Interviewer: The target is the hydrogenase maturation protease from Thermogladius.

Target sequence: MKELDLEKTLAACVGSPLRGDDRIGLVVCEELSKCGFPSVKCEYGLENCIQDIEEAKPGALLIIDAVYSDKLGEGDVVLINPEEASDYAIPTTHSLPMRLVIDMLLKQGVIGRALILGISVKKLDVSLEISPRVLEAGLLLSKSLCDTFHKARIEE

Starting binder: QSPSVSFNQYLKKKGIKLDPELLQKLIPYLLAFLQNPDEDDKEVFEKLEKAMEEIIKEYMEKKKKQ

Structure prediction before any mutation:
Amino acid sequence: MKELDLEKTLAACVGSPLRGDDRIGLVVCEELSKCGFPSVKCEYGLENCIQDIEEAKPGALLIIDAVYSDKLGEGDVVLINPEEASDYAIPTTHSLPMRLVIDMLLKQGVIGRALILGISVKKLDVSLEISPRVLEAGLLLSKSLCDTFHKARIEE
Amino acid sequence: QSPSVSFNQYLKKKGIKLDPELLQKLIPYLLAFLQNPDEDDKEVFEKLEKAMEEIIKEYMEKKKKQ
């Protein structure tokens, strides 16, 4: 088995800079940038990164975003199939449905695969602060991604 | 009945939460799944599903026994 080829995976971090817990994806990408994990910030929606994703042509897209579901606890990290993205969408946003953007990128051959790592939020208010449990989950996710990235580079 | 349909149904049924220990164990497999364009999607999905089942099984056994 070959080493992980992190040039083929791009982390697309979705979030609203001014909407409290909905900012958590952007925080994760700030951490990923520090460790060199390929990443792009998609402020206000995945559709606002389409050009960046097209230029990178990563083959694989890892989407990091705040999600909302009555079935999840605050700060839960959840692996989500893109076909189920609408079940986890935050209700009050005006962005394009994430599924439509993903489907377009797949159909155009820009990416071959996508997965969503969601961080469950409960507070939907406008705020500059992120809830402690949400922040902890985001920082843990970024650490796990960065540790995997770092390990792949050192051990070979 | 294709492997991709089975994988999608597995995700829907299980609602996979990734606590800290599970997250660290699964991330390498998720990234490998995403990055392996040369393998047939069927083989890649089968490997990922098998790895996830095994890791989750070990995790649940540790949590319940001691």

Designer: However plausible, these structures and binding effects are computed, not measured.

Interviewer: The binder's Pro20 rests on target Leu140. Does Pro20Glu reduce affinity?

Designer: No, predicted affinity rises, so it stays. The binder shifts, and Glu20 forms a salt bridge with target Lys143, which probably outweighs repulsion from nearby Asp147.

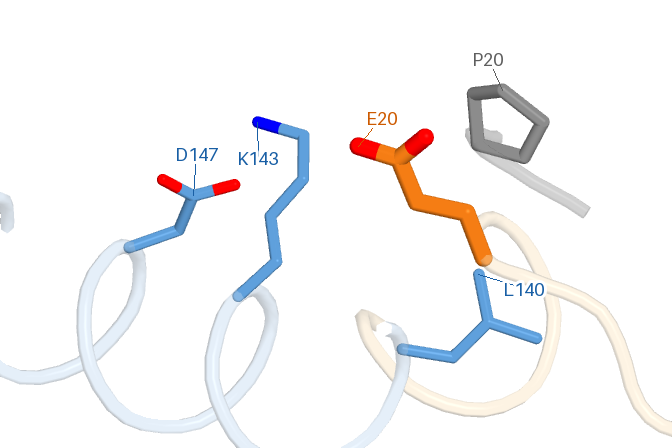
Pro20Glu near target Leu140, Lys143 and Asp147, with old side chains gray, new ones orange and target residues blue. Dashes in these pictures mark polar contacts in a single prediction; the text goes by what most predictions agree on, which may be fewer bonds.

Interviewer: Leu34 packs against target Ala60, Leu62, Arg113, Ala114 and Leu115. Your verdict on Leu34Ile?

Designer: Favourable; modelled binding goes up, and it carries forward. Ile34 touches fewer residues, keeping Ala60 and Leu115, but gains a backbone hydrogen bond to Arg113. Its branching may seat the helix better.

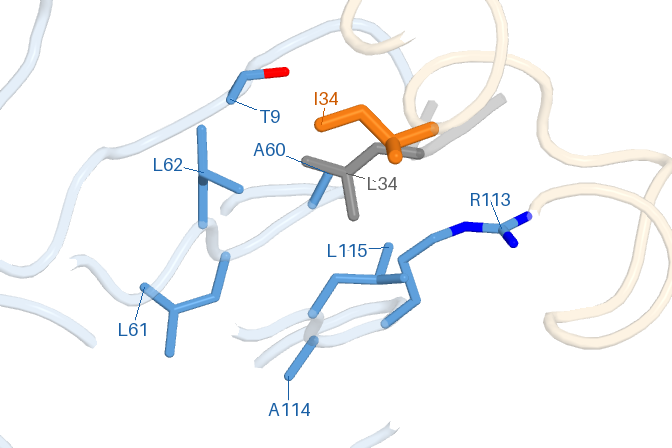
Leu34Ile beside target Ala60, Arg113 and Leu115.

Interviewer: Phe45 covers target Leu79, Ile80, Asn81 and Leu115. How does Phe45Leu affect the bound state?

Designer: It is predicted to be destabilised, so Phe45 stays. Leu45 only grazes target Arg113, and the binder shifts, losing backbone bonds to Val77 and Leu79. In this design, the ring apparently helps hold the pose.

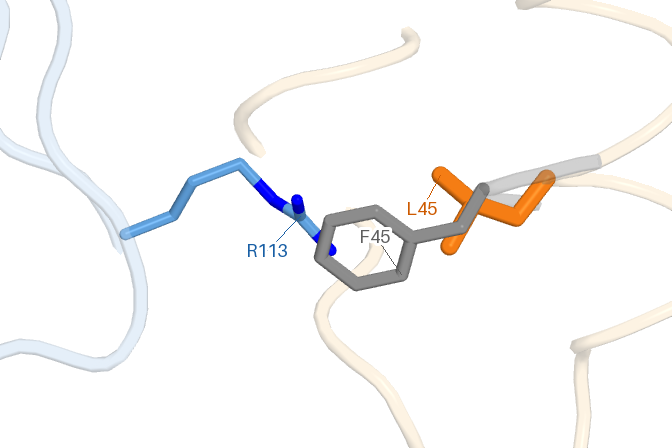
Phe45Leu with target Arg113.

Interviewer: Leu18 touches target Val77, while Gln24 touches Ser144 and hydrogen-bonds to Asp147. Is binding increased, decreased or unchanged by Leu18Phe/Gln24Lys?

Designer: Decreased, in the prediction, and both are dropped. Phe18 moves to target Leu140. Lys24 pairs with Asp147 but sits near Lys143, whose like charge may offset the gain. Either swap could be responsible.

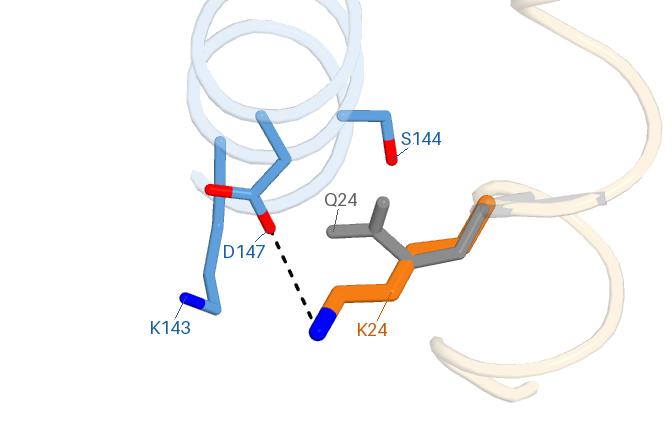
Gln24Lys among target Lys143, Ser144 and Asp147.

Interviewer: Ser4 grazes target Leu79, Asp38 has no lasting contact, and Phe45 covers the Leu79 patch. Will Ser4Ala/Asp38Lys/Phe45Ile engage the target more strongly?

Designer: No, the prediction is far weaker, with no reliable placement, so they are discarded. Losing the ring may contribute, but the swaps cannot be separated.

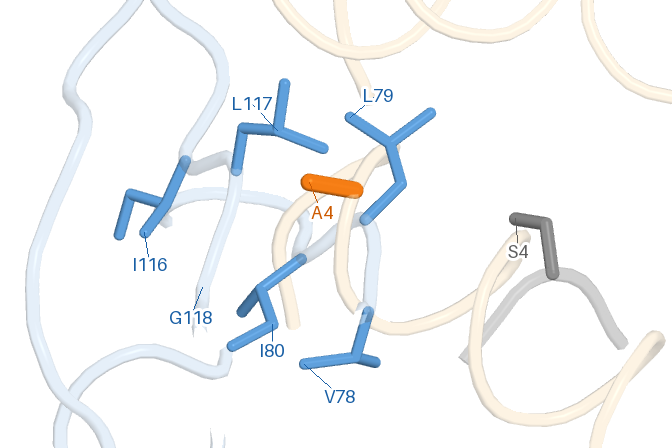
Ser4Ala near target Val78, Leu79 and Ile80.

Interviewer: Pro3 makes no stable contact, Ser6 touches target Val78, and Glu39's backbone bonds to Arg113. Does Pro3Asp/Ser6Ala/Glu39Leu reduce affinity?

Designer: No, computed affinity increases, and all three stay. Ala6 and Leu39 keep those contacts, while Asp3 sits near the like charge of target Glu84. Binder Ser4 and Asn8 gain hydrogen bonds to Tyr88 and Val77's backbone, suggesting that this end settles better.

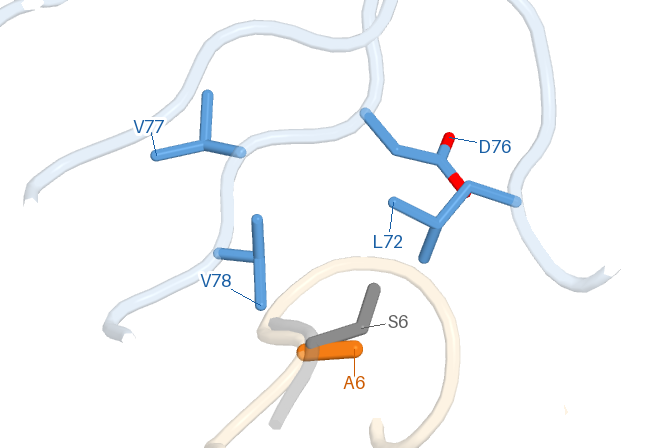
Ser6Ala beside target Val77 and Val78.

Interviewer: Ser2 has no regular partner, and Pro28 rests on target Thr148. Your verdict on Ser2Pro/Pro28Glu?

Designer: Favourable; predicted binding rises, and both are retained. Pro2 stays free, while Glu28 keeps Thr148 and forms a salt bridge with target Lys151. That pairing, or removing a helical proline, may help, though neither swap is isolated.

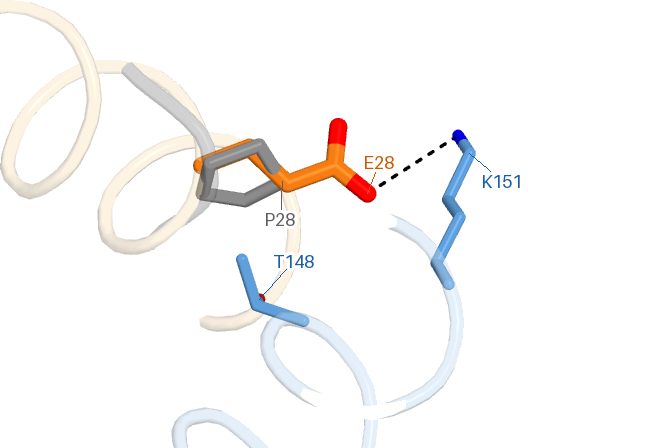
Pro28Glu with target Thr148 and Lys151.

Interviewer: Phe7 packs on target Val77 and Leu79, bonding backbone to backbone with Val77. Gln9 hydrogen-bonds to Asp76, and Asp41 pairs with Arg113. How does Phe7Met/Gln9Tyr/Asp41Glu affect the bound state?

Designer: It is greatly destabilised in the model, so none stays. Glu41 keeps the salt bridge, but Met7 loses its hold and Tyr9 merely brushes target Lys71. Those losses probably loosen the first helix.

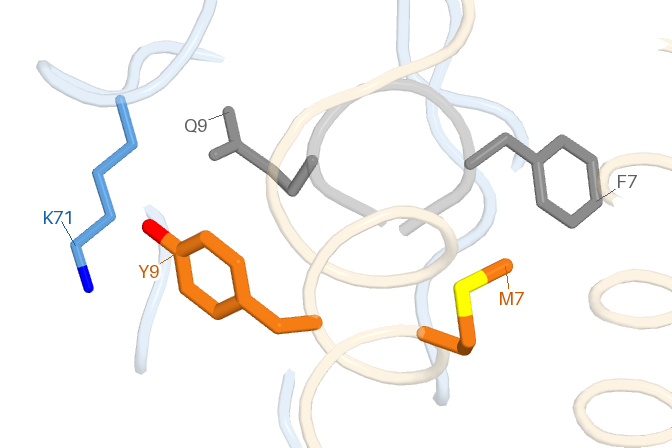
Phe7Met/Gln9Tyr near target Lys71.

Interviewer: Leu48 just brushes target Leu79. How would you classify binding with Leu48Pro?

Designer: Sharply decreased, by prediction, so Leu48 remains. Pro48 makes no lasting contact, and binder Leu31 loses target Phe37 and Leu145. Proline lacks a backbone NH and probably distorts the third helix.

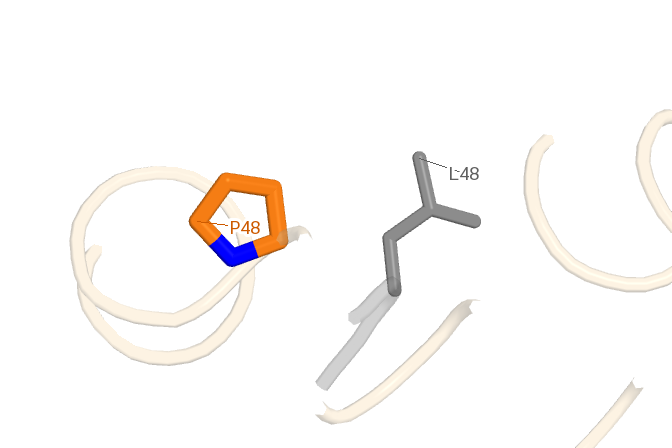
Leu48Pro, with no target residue close enough to draw.

Interviewer: Leu26 has no stable target contact, and Phe45 still covers the Leu79 patch. Will Leu26Phe/Phe45Leu engage the target more strongly?

Designer: Yes, more strongly in the model, and both carry forward. Phe26 stays off the target, while Leu45 now packs on Leu79 and Asn81. Since Phe45Leu alone fared worse earlier, its effect seems to depend on context. Phe26 might compensate inside the binder, but other swaps have also accumulated.

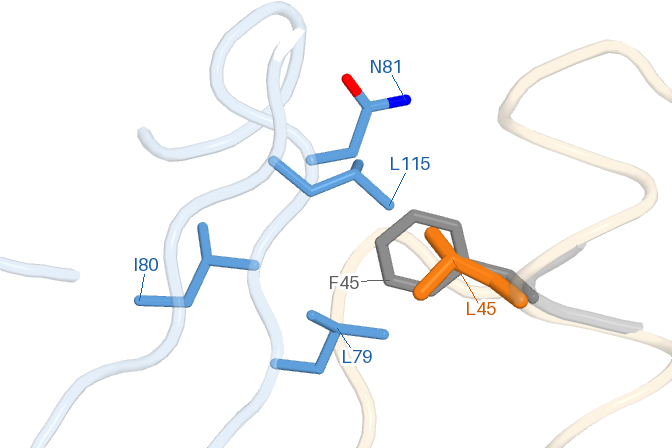
Phe45Leu beside target Leu79, Ile80, Asn81 and Leu115.

Interviewer: Leu23 packs on target Leu140, Leu141 and Ser144, and Leu45 on Leu79 and Asn81. Does Leu23Tyr/Leu45His reduce affinity?

Designer: Yes, expected affinity falls steeply, so both leucines stay. The replacements keep those partners, and His45 adds a hydrogen bond to Asn81, but binder Asp3 loses its backbone bond there. Polar rings may suit these greasy patches poorly.

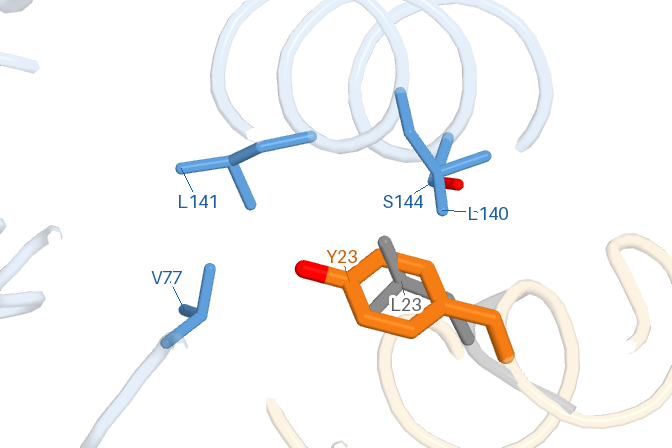
Leu23Tyr with target Leu140, Leu141 and Ser144.

Interviewer: Gln9 hydrogen-bonds to target Asp76 and Lys71's backbone, Leu30 packs on Leu79 and Leu117, and Leu39's backbone bonds to Arg113. Your verdict on Gln9Ile/Leu30His/Leu39Ala?

Designer: Very unfavourable; predicted binding plunges, no dependable pose emerges, and all are dropped. Isoleucine cannot replace glutamine's hydrogen bonds, and histidine puts polarity against leucines. Either might contribute, as might Ala39.

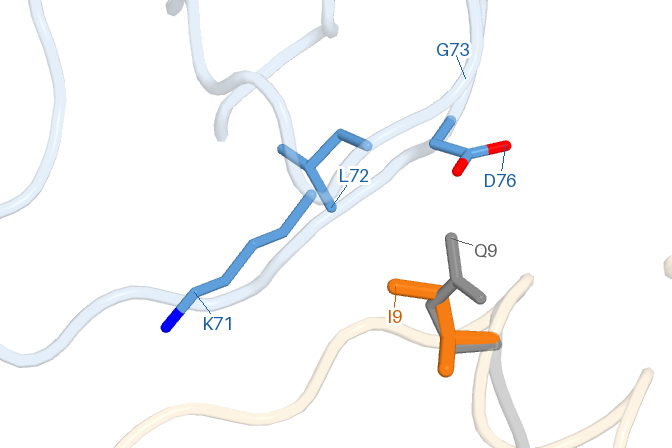
Gln9Ile near target Lys71 and Asp76.

Interviewer: How does Gln9Arg alone, at that same Lys71 and Asp76 site, affect the bound state?

Designer: It is predicted to be destabilised, so Gln9 stays. Despite the nearby acid, Arg9 finds no steady partner. Glutamine's length and neutral amide seem to fit better.

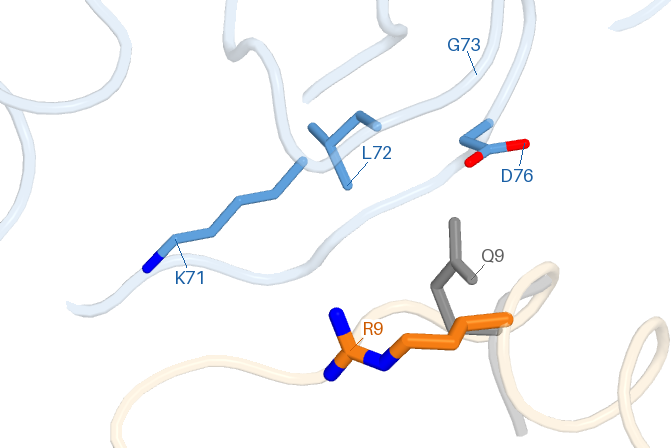
Gln9Arg near target Lys71 and Asp76.

Interviewer: Phe7 touches target Val77 and Leu117, Asp41 pairs with Arg113 and touches Leu115, and Leu48 grazes Leu79. How would you classify binding with Phe7Gln/Asp41Thr/Leu48Arg?

Designer: Greatly decreased in the prediction, without a trustworthy pose, so none is kept. Two hydrophobic side chains turn polar and an acid disappears, any of which could matter.

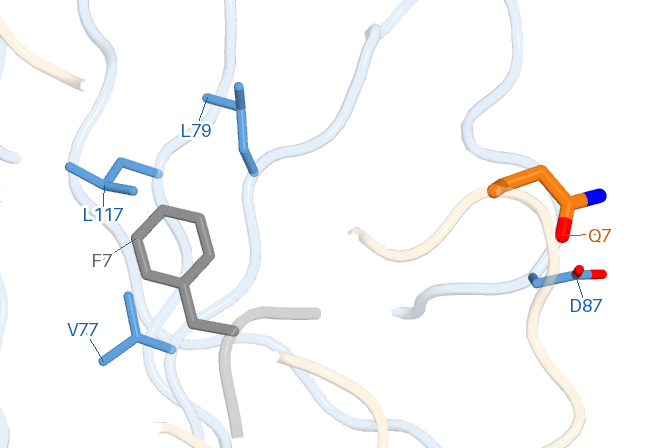
Phe7Gln near target Val77, Leu79 and Leu117.

Interviewer: Lys12 pairs with target Asp76, Asp41 pairs with Arg113, and Val44 skims Arg113 and Leu115. Will Lys12His/Asp41Gln/Val44Asp engage the target more strongly?

Designer: No, far less strongly as modelled, and they are set aside. Gln41 bonds to target Ala114's backbone, but both salt bridges vanish and Asp44 finds no partner. A charge beside Leu115 may also be costly.

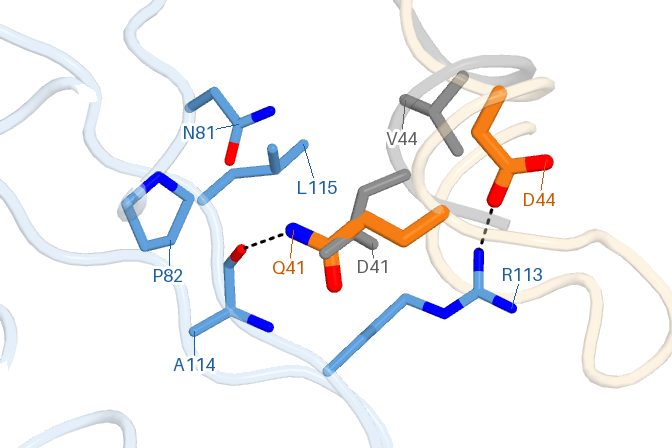
Asp41Gln/Val44Asp near target Arg113, Ala114 and Leu115.

Interviewer: With Lys12 and Asp41 back in those salt bridges, does Lys12Arg/Asp41Asn reduce affinity?

Designer: No, predicted affinity increases, and both stay. Arg12 keeps the bridge to target Asp76. Asn41 trades its bridge for hydrogen bonds to Asn81, Arg113 and Ala114's backbone. An amide both donates and accepts, which may suit this site, though Arg12 could share the credit.

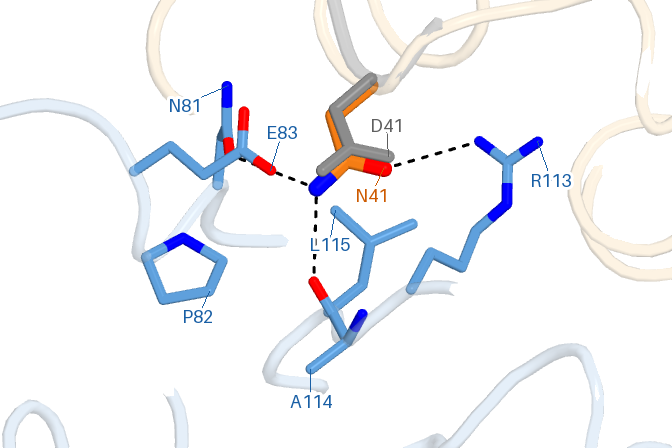
Asp41Asn among target Asn81, Arg113, Ala114 and Leu115.

Interviewer: Ala6 lightly touches target Leu72, Val77 and Val78, and Val44 skims Arg113 and Leu115. Your verdict on Ala6Asn/Val44Ile?

Designer: Neutral; computed binding is about flat, so the best design so far stands. Asn6 hydrogen-bonds to target Asp76 and Ile44 packs more closely, but binder Gln9 loses its bond to Lys71, perhaps cancelling the gains.

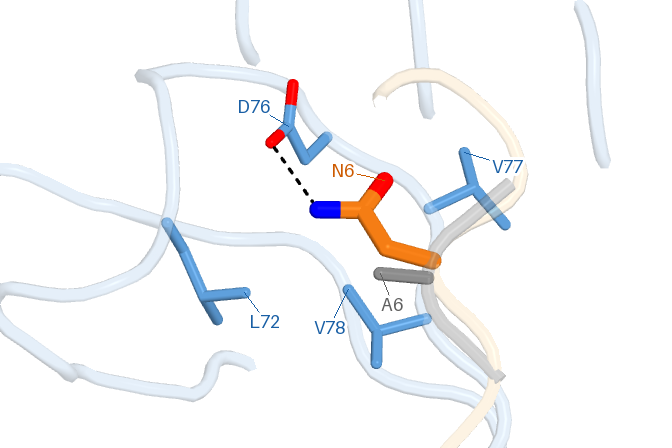
Ala6Asn beside target Asp76 and Val78.

Interviewer: Which design is best overall?

Designer: The one from the Lys12Arg/Asp41Asn round, predicted to bind far better than the start, with a confidently modelled interface: QPDSVAFNQYLRKKGIKLDEELLQKFIEYLLAFIQNPDLDNKEVLEKLEKAMEEIIKEYMEKKKKQ

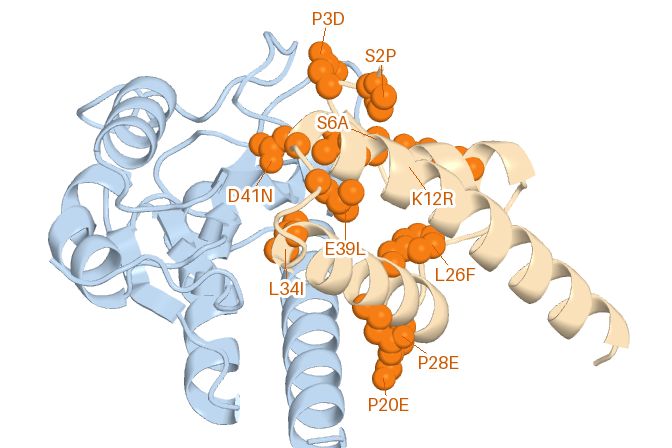
The final complex, with the target pale blue, the binder pale orange and changed side chains as orange spheres.

Interviewer: What does this target want from a binder?

Designer: The predictions favour backbone pairing from binder Asp3, Val5 and Phe7 to target Asn81, Leu79 and Val77, supported by a hydrophobic core. Leu23, Ile27 and Leu31 cover the target helix from Leu140 to Thr148, while Phe7, Leu30, Ile34 and Leu45 cover the strands around Val77, Leu79 and Ala60.

Around that core, they favour acids at binder positions 20 and 28 facing target Lys143 and Lys151, a positive charge at 12 facing Asp76, glutamine at 9, and asparagine at 41 between Asn81 and Arg113.

They disfavour proline at 48, arginine at 9, and combinations that put polar groups at hydrophobic positions 7, 23, 30, 44 or 45. Most of those swaps come in groups, so individual blame remains uncertain.